The target is a DUF1330 domain-containing protein from Bacteria, and the binder is a nanobody; residues are numbered sequentially along each chain.

Target sequence: MKKSNDKKGYWVAKANVNSPEKQQNYGKLAEAVLEKFKGKFLIRGGRQVTKEGEEYMRNVVVEFPSYKDAVDAYESKEYQDALKVLDGGAERLYAVVEGY
Starting binder sequence: QVQLQESGGGLVQAGGSLRLSCAASGSTLEILIMGWYRQAPGKEREFVAAITDDGITRYADSVKGRFTISRDNAKNTVYLQMNSLKPEDTAVYYCAVDLLGSYTAAYWGQGTQVTVSS

Computed backbone of the complex, before any changes:
């Protein structure tokens, strides 16, 4: 088992976009947050096949240096402001998860 | 750069049908998702339907059962078959595409007017 300070943090999300304009504007702001907190996309709306459960047309995984960084990024003022811009433009399932 | 050219709009009586087309050109990236959105006067642009390159579809509840989205991947063209049209379907219809590998940009067409008279 890895030490806790070696474990990454993750944003794991499923989304259906209802407003591409709001999603795009949100995305520009969210990229700045990722840069600040050293997040990187591992999955960003790539080709997918849903095998079980409800269809969400996009999957996103962002990796951060630690679970704390992933939590801090989500809770940051900058990200919360980005969510105001999203303003219901996507239906999302969103979790911050510690990696293995 | 992607160019989108929409066609097929027009005036139709309630209960009638229209078929919209949108051809995409100029992309060096695969087009993963193609979709249709609409904007009625004084309202926000709203989602109508989307289709992935392997044929998975999603529809807004307001059009489910009446509209059918399809695509021809060889032509990079998306279609919207609109049946049982209602006056509330009156809007400018826009096609949009998402490219594999270009994740922050949605590309839009110029729109085509659909007017449904009672």

Every structure here is modelled, and every outcome comes from comparing how well a structure prediction model rates the interfaces, not from a laboratory measurement.

The first design makes two changes to the starting binder, L32S in CDR1 and D53Y in CDR2. Together they are predicted to weaken binding, so the starting binder remains the parent. In the parent, L32 lies against the target's G45-R47 loop, touching G46 and R47, while D53 forms a salt bridge with R47. The shorter S32 only grazes G45. Y53 still rests on R47, but it has no charge to pair with that arginine, which probably accounts for part of the loss. Binder A50 also loses its contact with target M57.

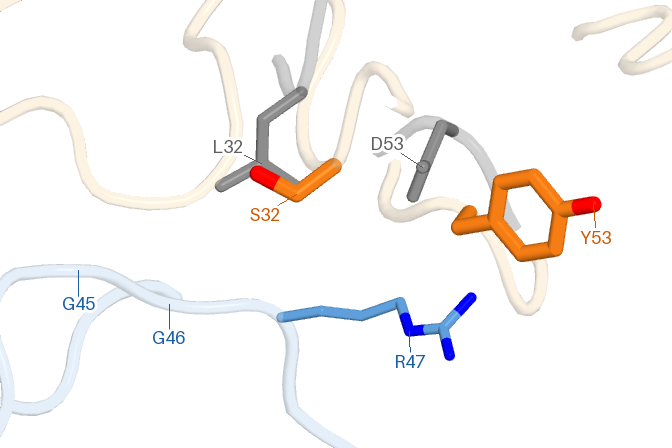
L32S/D53Y, with the old side chains in gray, the new ones in orange and target residues G45, G46 and R47 in blue. These views use one predicted model apiece and draw its polar contacts as dashes; the discussion ignores those that don't recur across predictions.

The next design changes two CDR3 residues, S102A and T104Y. This pair outperforms the parent in silico and is carried forward as the new parent. Before the change, S102 has no lasting contact with the target and T104 just brushes Q24. Afterwards, A102 lightly touches target R58, and Y104 settles against V17 and P20. The larger aromatic ring likely covers nonpolar surface that threonine is too small to reach, though the two changes are not tested apart.

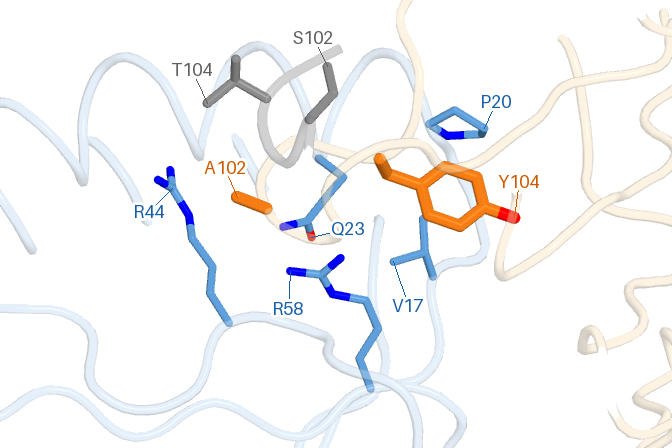
S102A/T104Y, with the old binder laid onto the new pose, near target residues V17, P20, Q23, R44 and R58.

R58Y in CDR2 is now combined with A102W and Y104Q in CDR3. The combination is predicted to be severely damaging, and the parent stays. Binder R58 is a busy residue: it lies against target N16 and M57, and its side chain hydrogen-bonds to N18 and to the backbone of V17. Y104 holds its place on V17 and P20, while A102 only skims target R58. The model offers no pose for the variant that can be trusted, so its new contacts cannot be read. Tyrosine has neither arginine's charge nor its capacity for several hydrogen bonds, which may matter here, but the three changes cannot be separated.

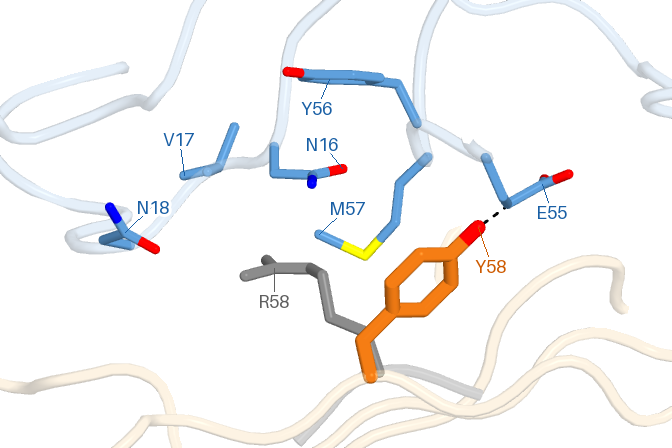
R58Y, shown with target residues N16, V17, N18, E55, Y56 and M57.

Back in CDR1, the next design carries E30S/L32W. It underperforms the parent in silico and is set aside. The parent's E30 forms a salt bridge with target R47; S30 makes no lasting contact. W32 does find a surface, shifting from G46 and R47 to R47 and Q48, yet binder T52 loses M57 and Y104 loses P20. A likely reason for the drop is that serine, being neutral, cannot replace glutamate's attraction to R47, and the larger ring at position 32 does not make up for it.

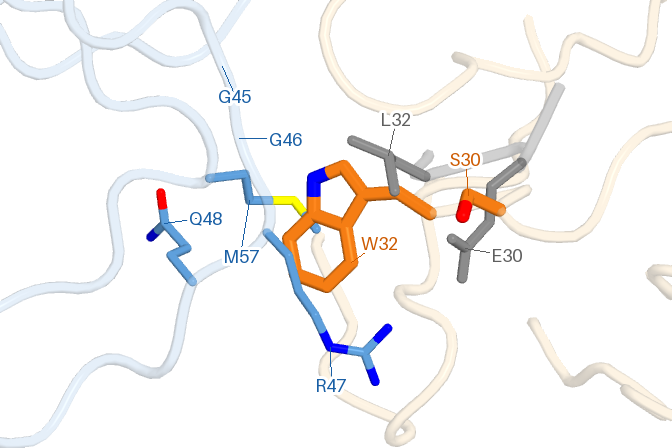
E30S/L32W, shown with target residues G45, G46, R47, Q48 and M57.

R58Y returns, this time with L100F in CDR3. Binding is again predicted to weaken by a large margin, leaving the parent in place. L100 has no steady contact with the target in the parent, whereas binder R58 has its full set with N16, V17, N18 and M57. Suspicion therefore falls more heavily on losing the arginine, but this is an inference: the variant's pose is too uncertain to interpret, and L100F is not tested alone.

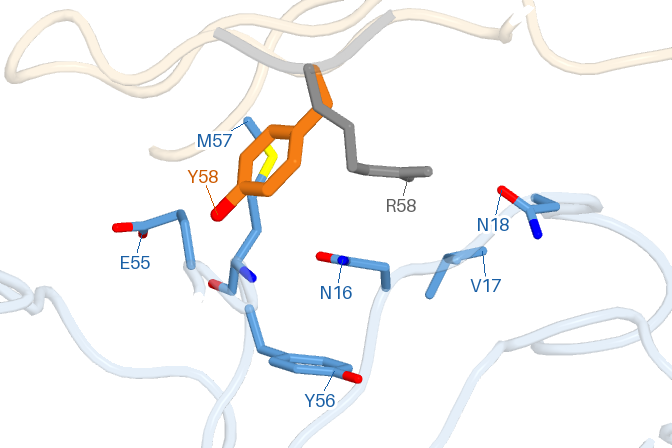
R58Y, with the variant laid onto the earlier design's pose, near target residues N16, V17, N18, E55, Y56 and M57.

Two neighbouring CDR3 tyrosines change next, as Y103H/Y104F. The pair is predicted to be tolerated, with essentially no change in binding, so the parent is kept. Y103 rests on target R44; H103 instead lies against G27 and hydrogen-bonds to E31 and R44. F104 keeps V17 and P20 and adds Q23 and target R58. Phenylalanine retains the aromatic ring of tyrosine, which may be why position 104 copes. Why the additional contacts bring no predicted gain is not clear from the model.

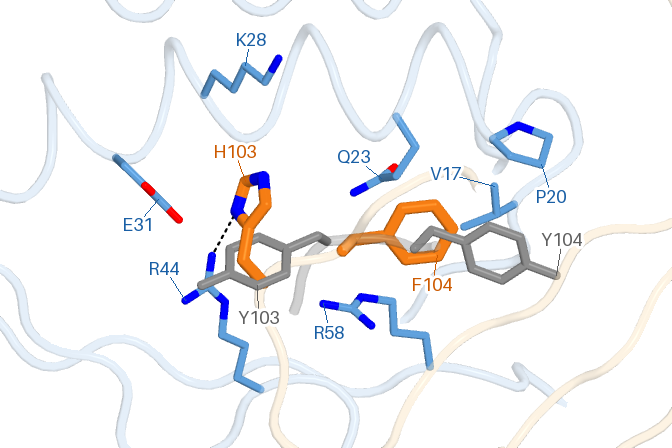
Y103H/Y104F, shown with target residues V17, P20, Q23, K28, E31, R44 and R58.

In CDR2, A50P is paired with R58Y. The result is predicted to be strongly damaging, and the parent is unchanged. A50 is a small residue lying against target M57, close to where binder R58 also meets that methionine. No reliable pose emerges for the variant, so the contacts do not show how P50 behaves. The loss of arginine's charge and hydrogen bonds is a plausible contributor, as in the other designs with R58Y, but proline's share remains unknown.

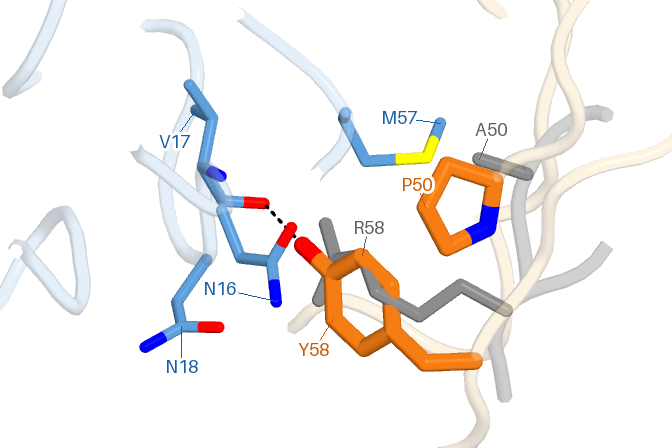
A50P/R58Y, shown with target residues N16, V17, N18 and M57.

The next design combines T52M and T57I in CDR2 with G101T in CDR3. Against the parent, it is predicted to weaken binding and is not carried forward. M52 keeps T52's contact with M57 and extends to Q48. I57, however, no longer touches M57, and T101 gives up the glancing contact that G101 has with R44. Away from the changed residues, E30 loses its salt bridge with R47. Losing that charge pairing probably outweighs the wider reach of M52, though the model does not show which change causes it.

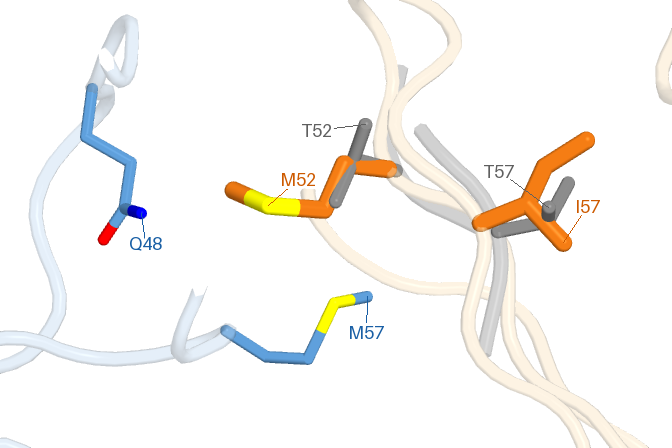
T52M/T57I, shown with target residues Q48 and M57.

E30S and L32A in CDR1 are joined by D53N in CDR2. This design also underperforms in silico, and the parent stands. In the parent, E30 and D53 both form salt bridges with target R47, and L32 lies beside them on G46 and R47. S30 and N53 make no lasting contact, while A32 only skims G45. Y104 also moves, leaving V17 and P20 for G27. The simplest inference is electrostatic: both acids facing R47 have been replaced by neutral side chains.

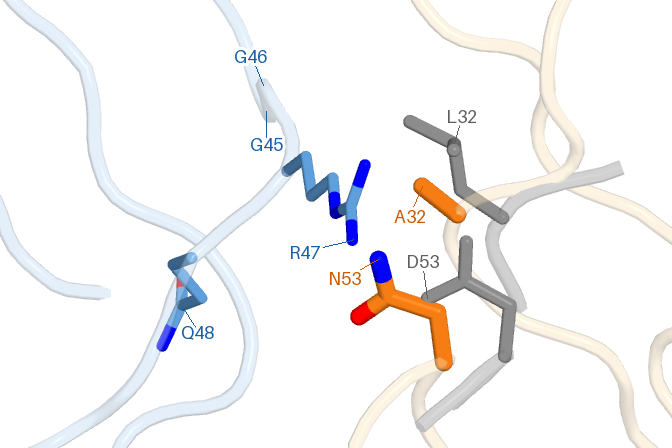
E30S/L32A/D53N, shown with target residues G45, G46, R47 and Q48.

The next pair, T52Y/R58Q, lies entirely in CDR2. It is predicted to be far worse than the parent, which is retained. T52 sits against M57, and binder R58 supplies its contacts with N16, V17, N18 and M57. Glutamine is polar and can form hydrogen bonds, but it is shorter than arginine and uncharged, so it may be a poor stand-in. With no dependable pose for the variant, the effect of Y52 cannot be distinguished from that of Q58.

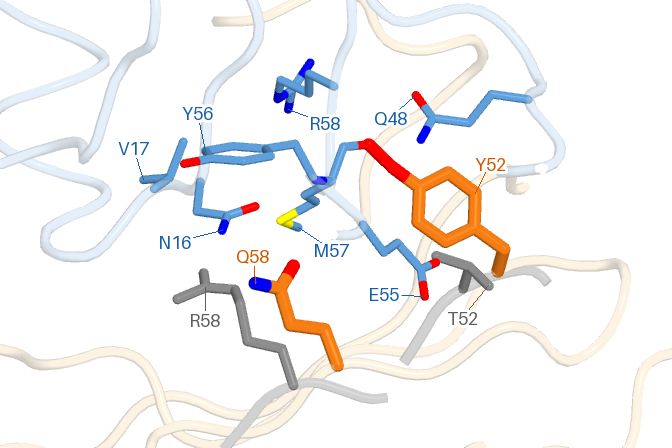
T52Y/R58Q, shown with target residues N16, V17, Q48, E55, Y56, M57 and R58.

Two adjacent CDR2 residues shrink in I56G/T57A. The pair is predicted to be advantageous and becomes the new parent. I56 lies against target E55, and T57 just touches M57; G56 and A57 make only light contact with E55 and M57. The larger differences are nearby. D54 now rests on V49, binder R58 adds a hydrogen bond to N16, and the backbone of Y104 hydrogen-bonds to Q24, although its ring leaves V17 and P20. Smaller side chains may simply give these neighbours room to settle, but neither change is isolated.

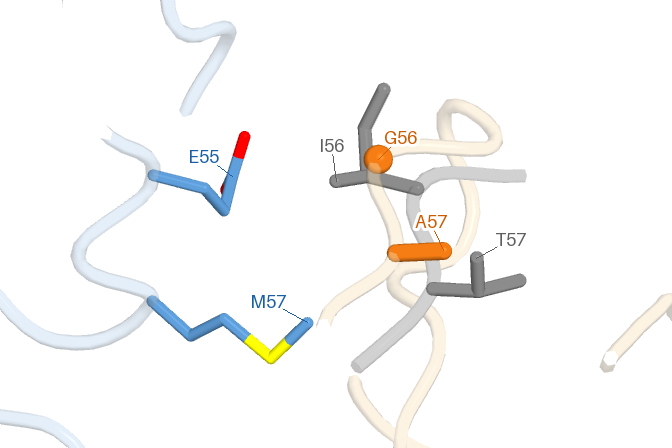
I56G/T57A, shown with target residues E55 and M57.

I51F and R58T in CDR2 are combined with Y104W in CDR3. Binding is predicted to fall sharply, so the parent does not change. I51 only skims M57, but the other two residues are well engaged: binder R58 hydrogen-bonds to N16, N18 and the backbone of V17, and Y104 lies against Q24, G27 and R44. Threonine is much shorter than arginine and has no charge, which offers a likely reason for some of the loss. The variant has no trustworthy pose, leaving the effects of F51 and W104 unresolved.

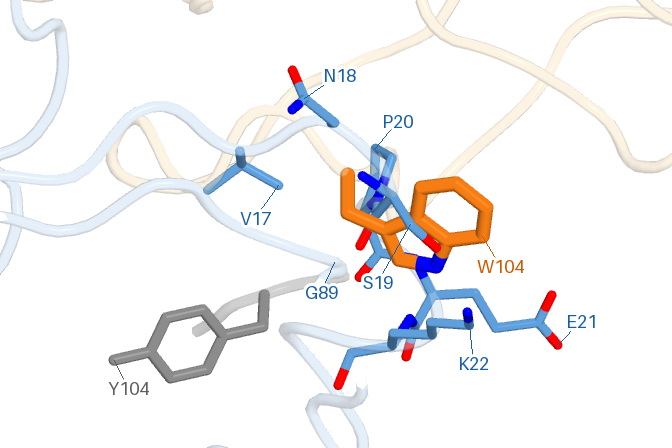
Y104W, with the variant laid onto the earlier design's pose, near target residues V17, N18, S19, P20, E21, K22 and G89.

One change in CDR1 and one in CDR3 make up E30D/Y103E. The design comes out level with the parent in silico, and the parent is kept. D30, though still acidic, loses the salt bridge with R47, perhaps because aspartate is shorter than glutamate. E103, by contrast, replaces Y103's contact with R44 by salt bridges to target R44 and R58. Y104 also leaves G27. The new charge pairing may offset the one lost in CDR1, but the pair does not prove it.

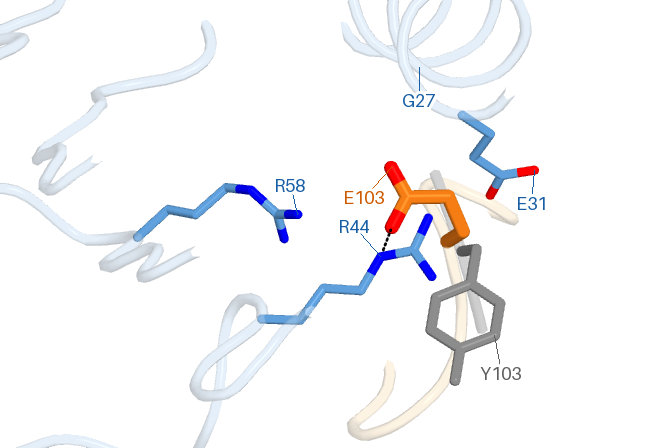
Y103E, shown with target residues G27, E31, R44 and R58.

D53G in CDR2 is tested with Y104K in CDR3. Together they are predicted to be severely damaging, and the parent remains. G53 cannot form D53's salt bridge with R47. K104 has no steady contact with the target, giving up the backbone hydrogen bond to Q24 and the surface formed by Q24, G27 and R44. Binder R58 also loses its hydrogen bond to N16. Part of the trouble may be charge, since a positive lysine replaces tyrosine beside the positive R44.

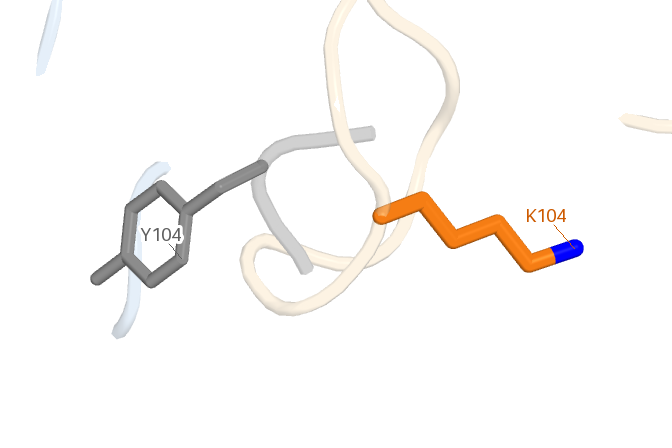
Y104K, with the old binder laid onto the new pose and no target residue close enough to be drawn.

R58P in CDR2 comes with Y104N in CDR3. This design, too, is predicted to be far weaker than the parent and is dropped. Both positions are well engaged beforehand, binder R58 with N16, V17, N18 and M57, and Y104 with Q24, G27 and R44. Proline's side chain can form no hydrogen bonds, and asparagine has no aromatic ring, so both replacements plausibly cost something. The unreliable pose gives no way to divide the loss between them.

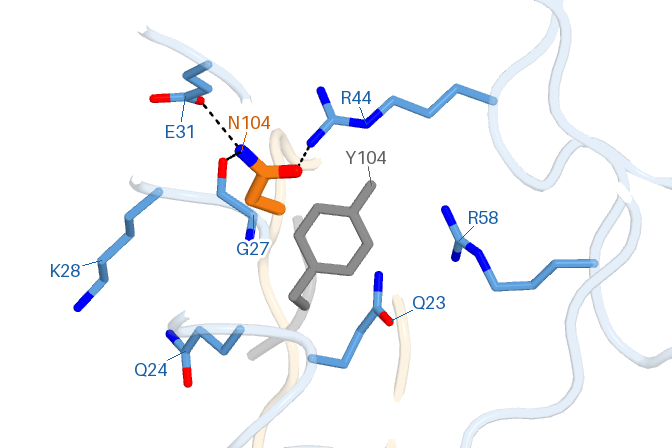
Y104N, shown with target residues Q23, Q24, G27, K28, E31, R44 and R58.

D54A in CDR2 is combined with Y103E and A106T in CDR3. The design is predicted to strengthen binding by a large margin and becomes the new parent. A54 stays against V49, just as D54 did, and T106 stays against P20, just as A106 did. The visible difference is at position 103, where E103 keeps its contact with R44 and gains salt bridges to target R44 and R58. A negative side chain between two arginines is a sensible explanation, especially with E30 still paired to R47, but the three changes have not been separated.

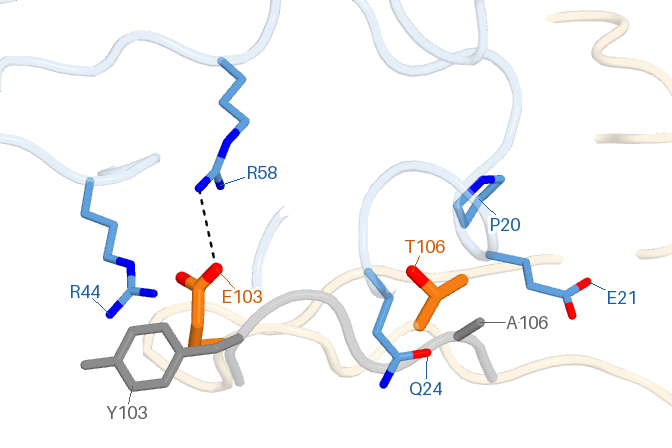
Y103E/A106T, shown with target residues P20, E21, Q24, R44 and R58.

This last design is the best overall, with a large predicted improvement over the starting binder.

Final binder sequence: QVQLQESGGGLVQAGGSLRLSCAASGSTLEILIMGWYRQAPGKEREFVAAITDAGGARYADSVKGRFTISRDNAKNTVYLQMNSLKPEDTAVYYCAVDLLGAEYATYWGQGTQVTVSS

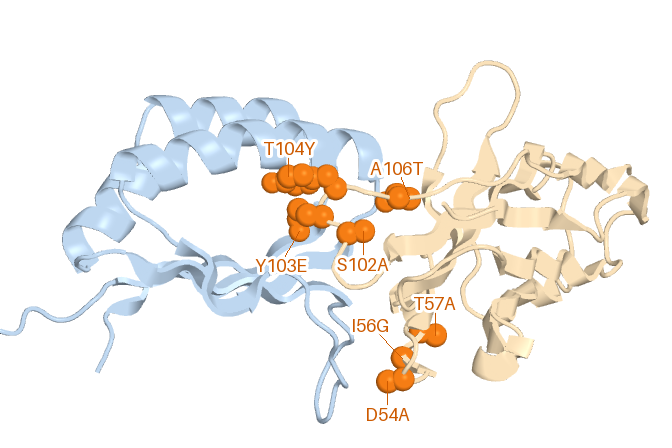
The whole final complex, with the target in pale blue, the binder in pale orange and the side chains that differ from the starting binder as orange spheres.

The predictions suggest that this target wants acidic side chains facing its arginines. E30 and D53 pair with R47, and E103 pairs with R44 and R58. Neutral replacements at 30 or 53 appear only in weaker designs; E30D is tolerated alongside Y103E, so it is not shown to be safe alone. Beside them, L32 favors a nonpolar side chain of middling size, since serine, alanine and tryptophan all accompany losses, though always with a change at 30 or 53.

Binder R58 is the position to leave alone. Tyrosine, glutamine, threonine and proline all appear in far weaker designs, and while none is tested alone, the pattern favors a long, charged side chain that can hydrogen-bond around N16-N18. Position 104 favors an aromatic ring: tyrosine arrives with a gain and phenylalanine is tolerated, whereas glutamine, tryptophan, lysine and asparagine occur only in strongly weakened combinations. Tryptophan's presence there warns that size may matter too.

Around M57 and E55, the predictions favor restraint. Small residues at 56 and 57 come with a gain, while bulkier ones at 52 and 57, or proline at 50, come with losses whose causes remain mixed. The safest course is to keep the acids and binder R58, keep a ring at 104, and avoid placing positive charge near the target's arginines.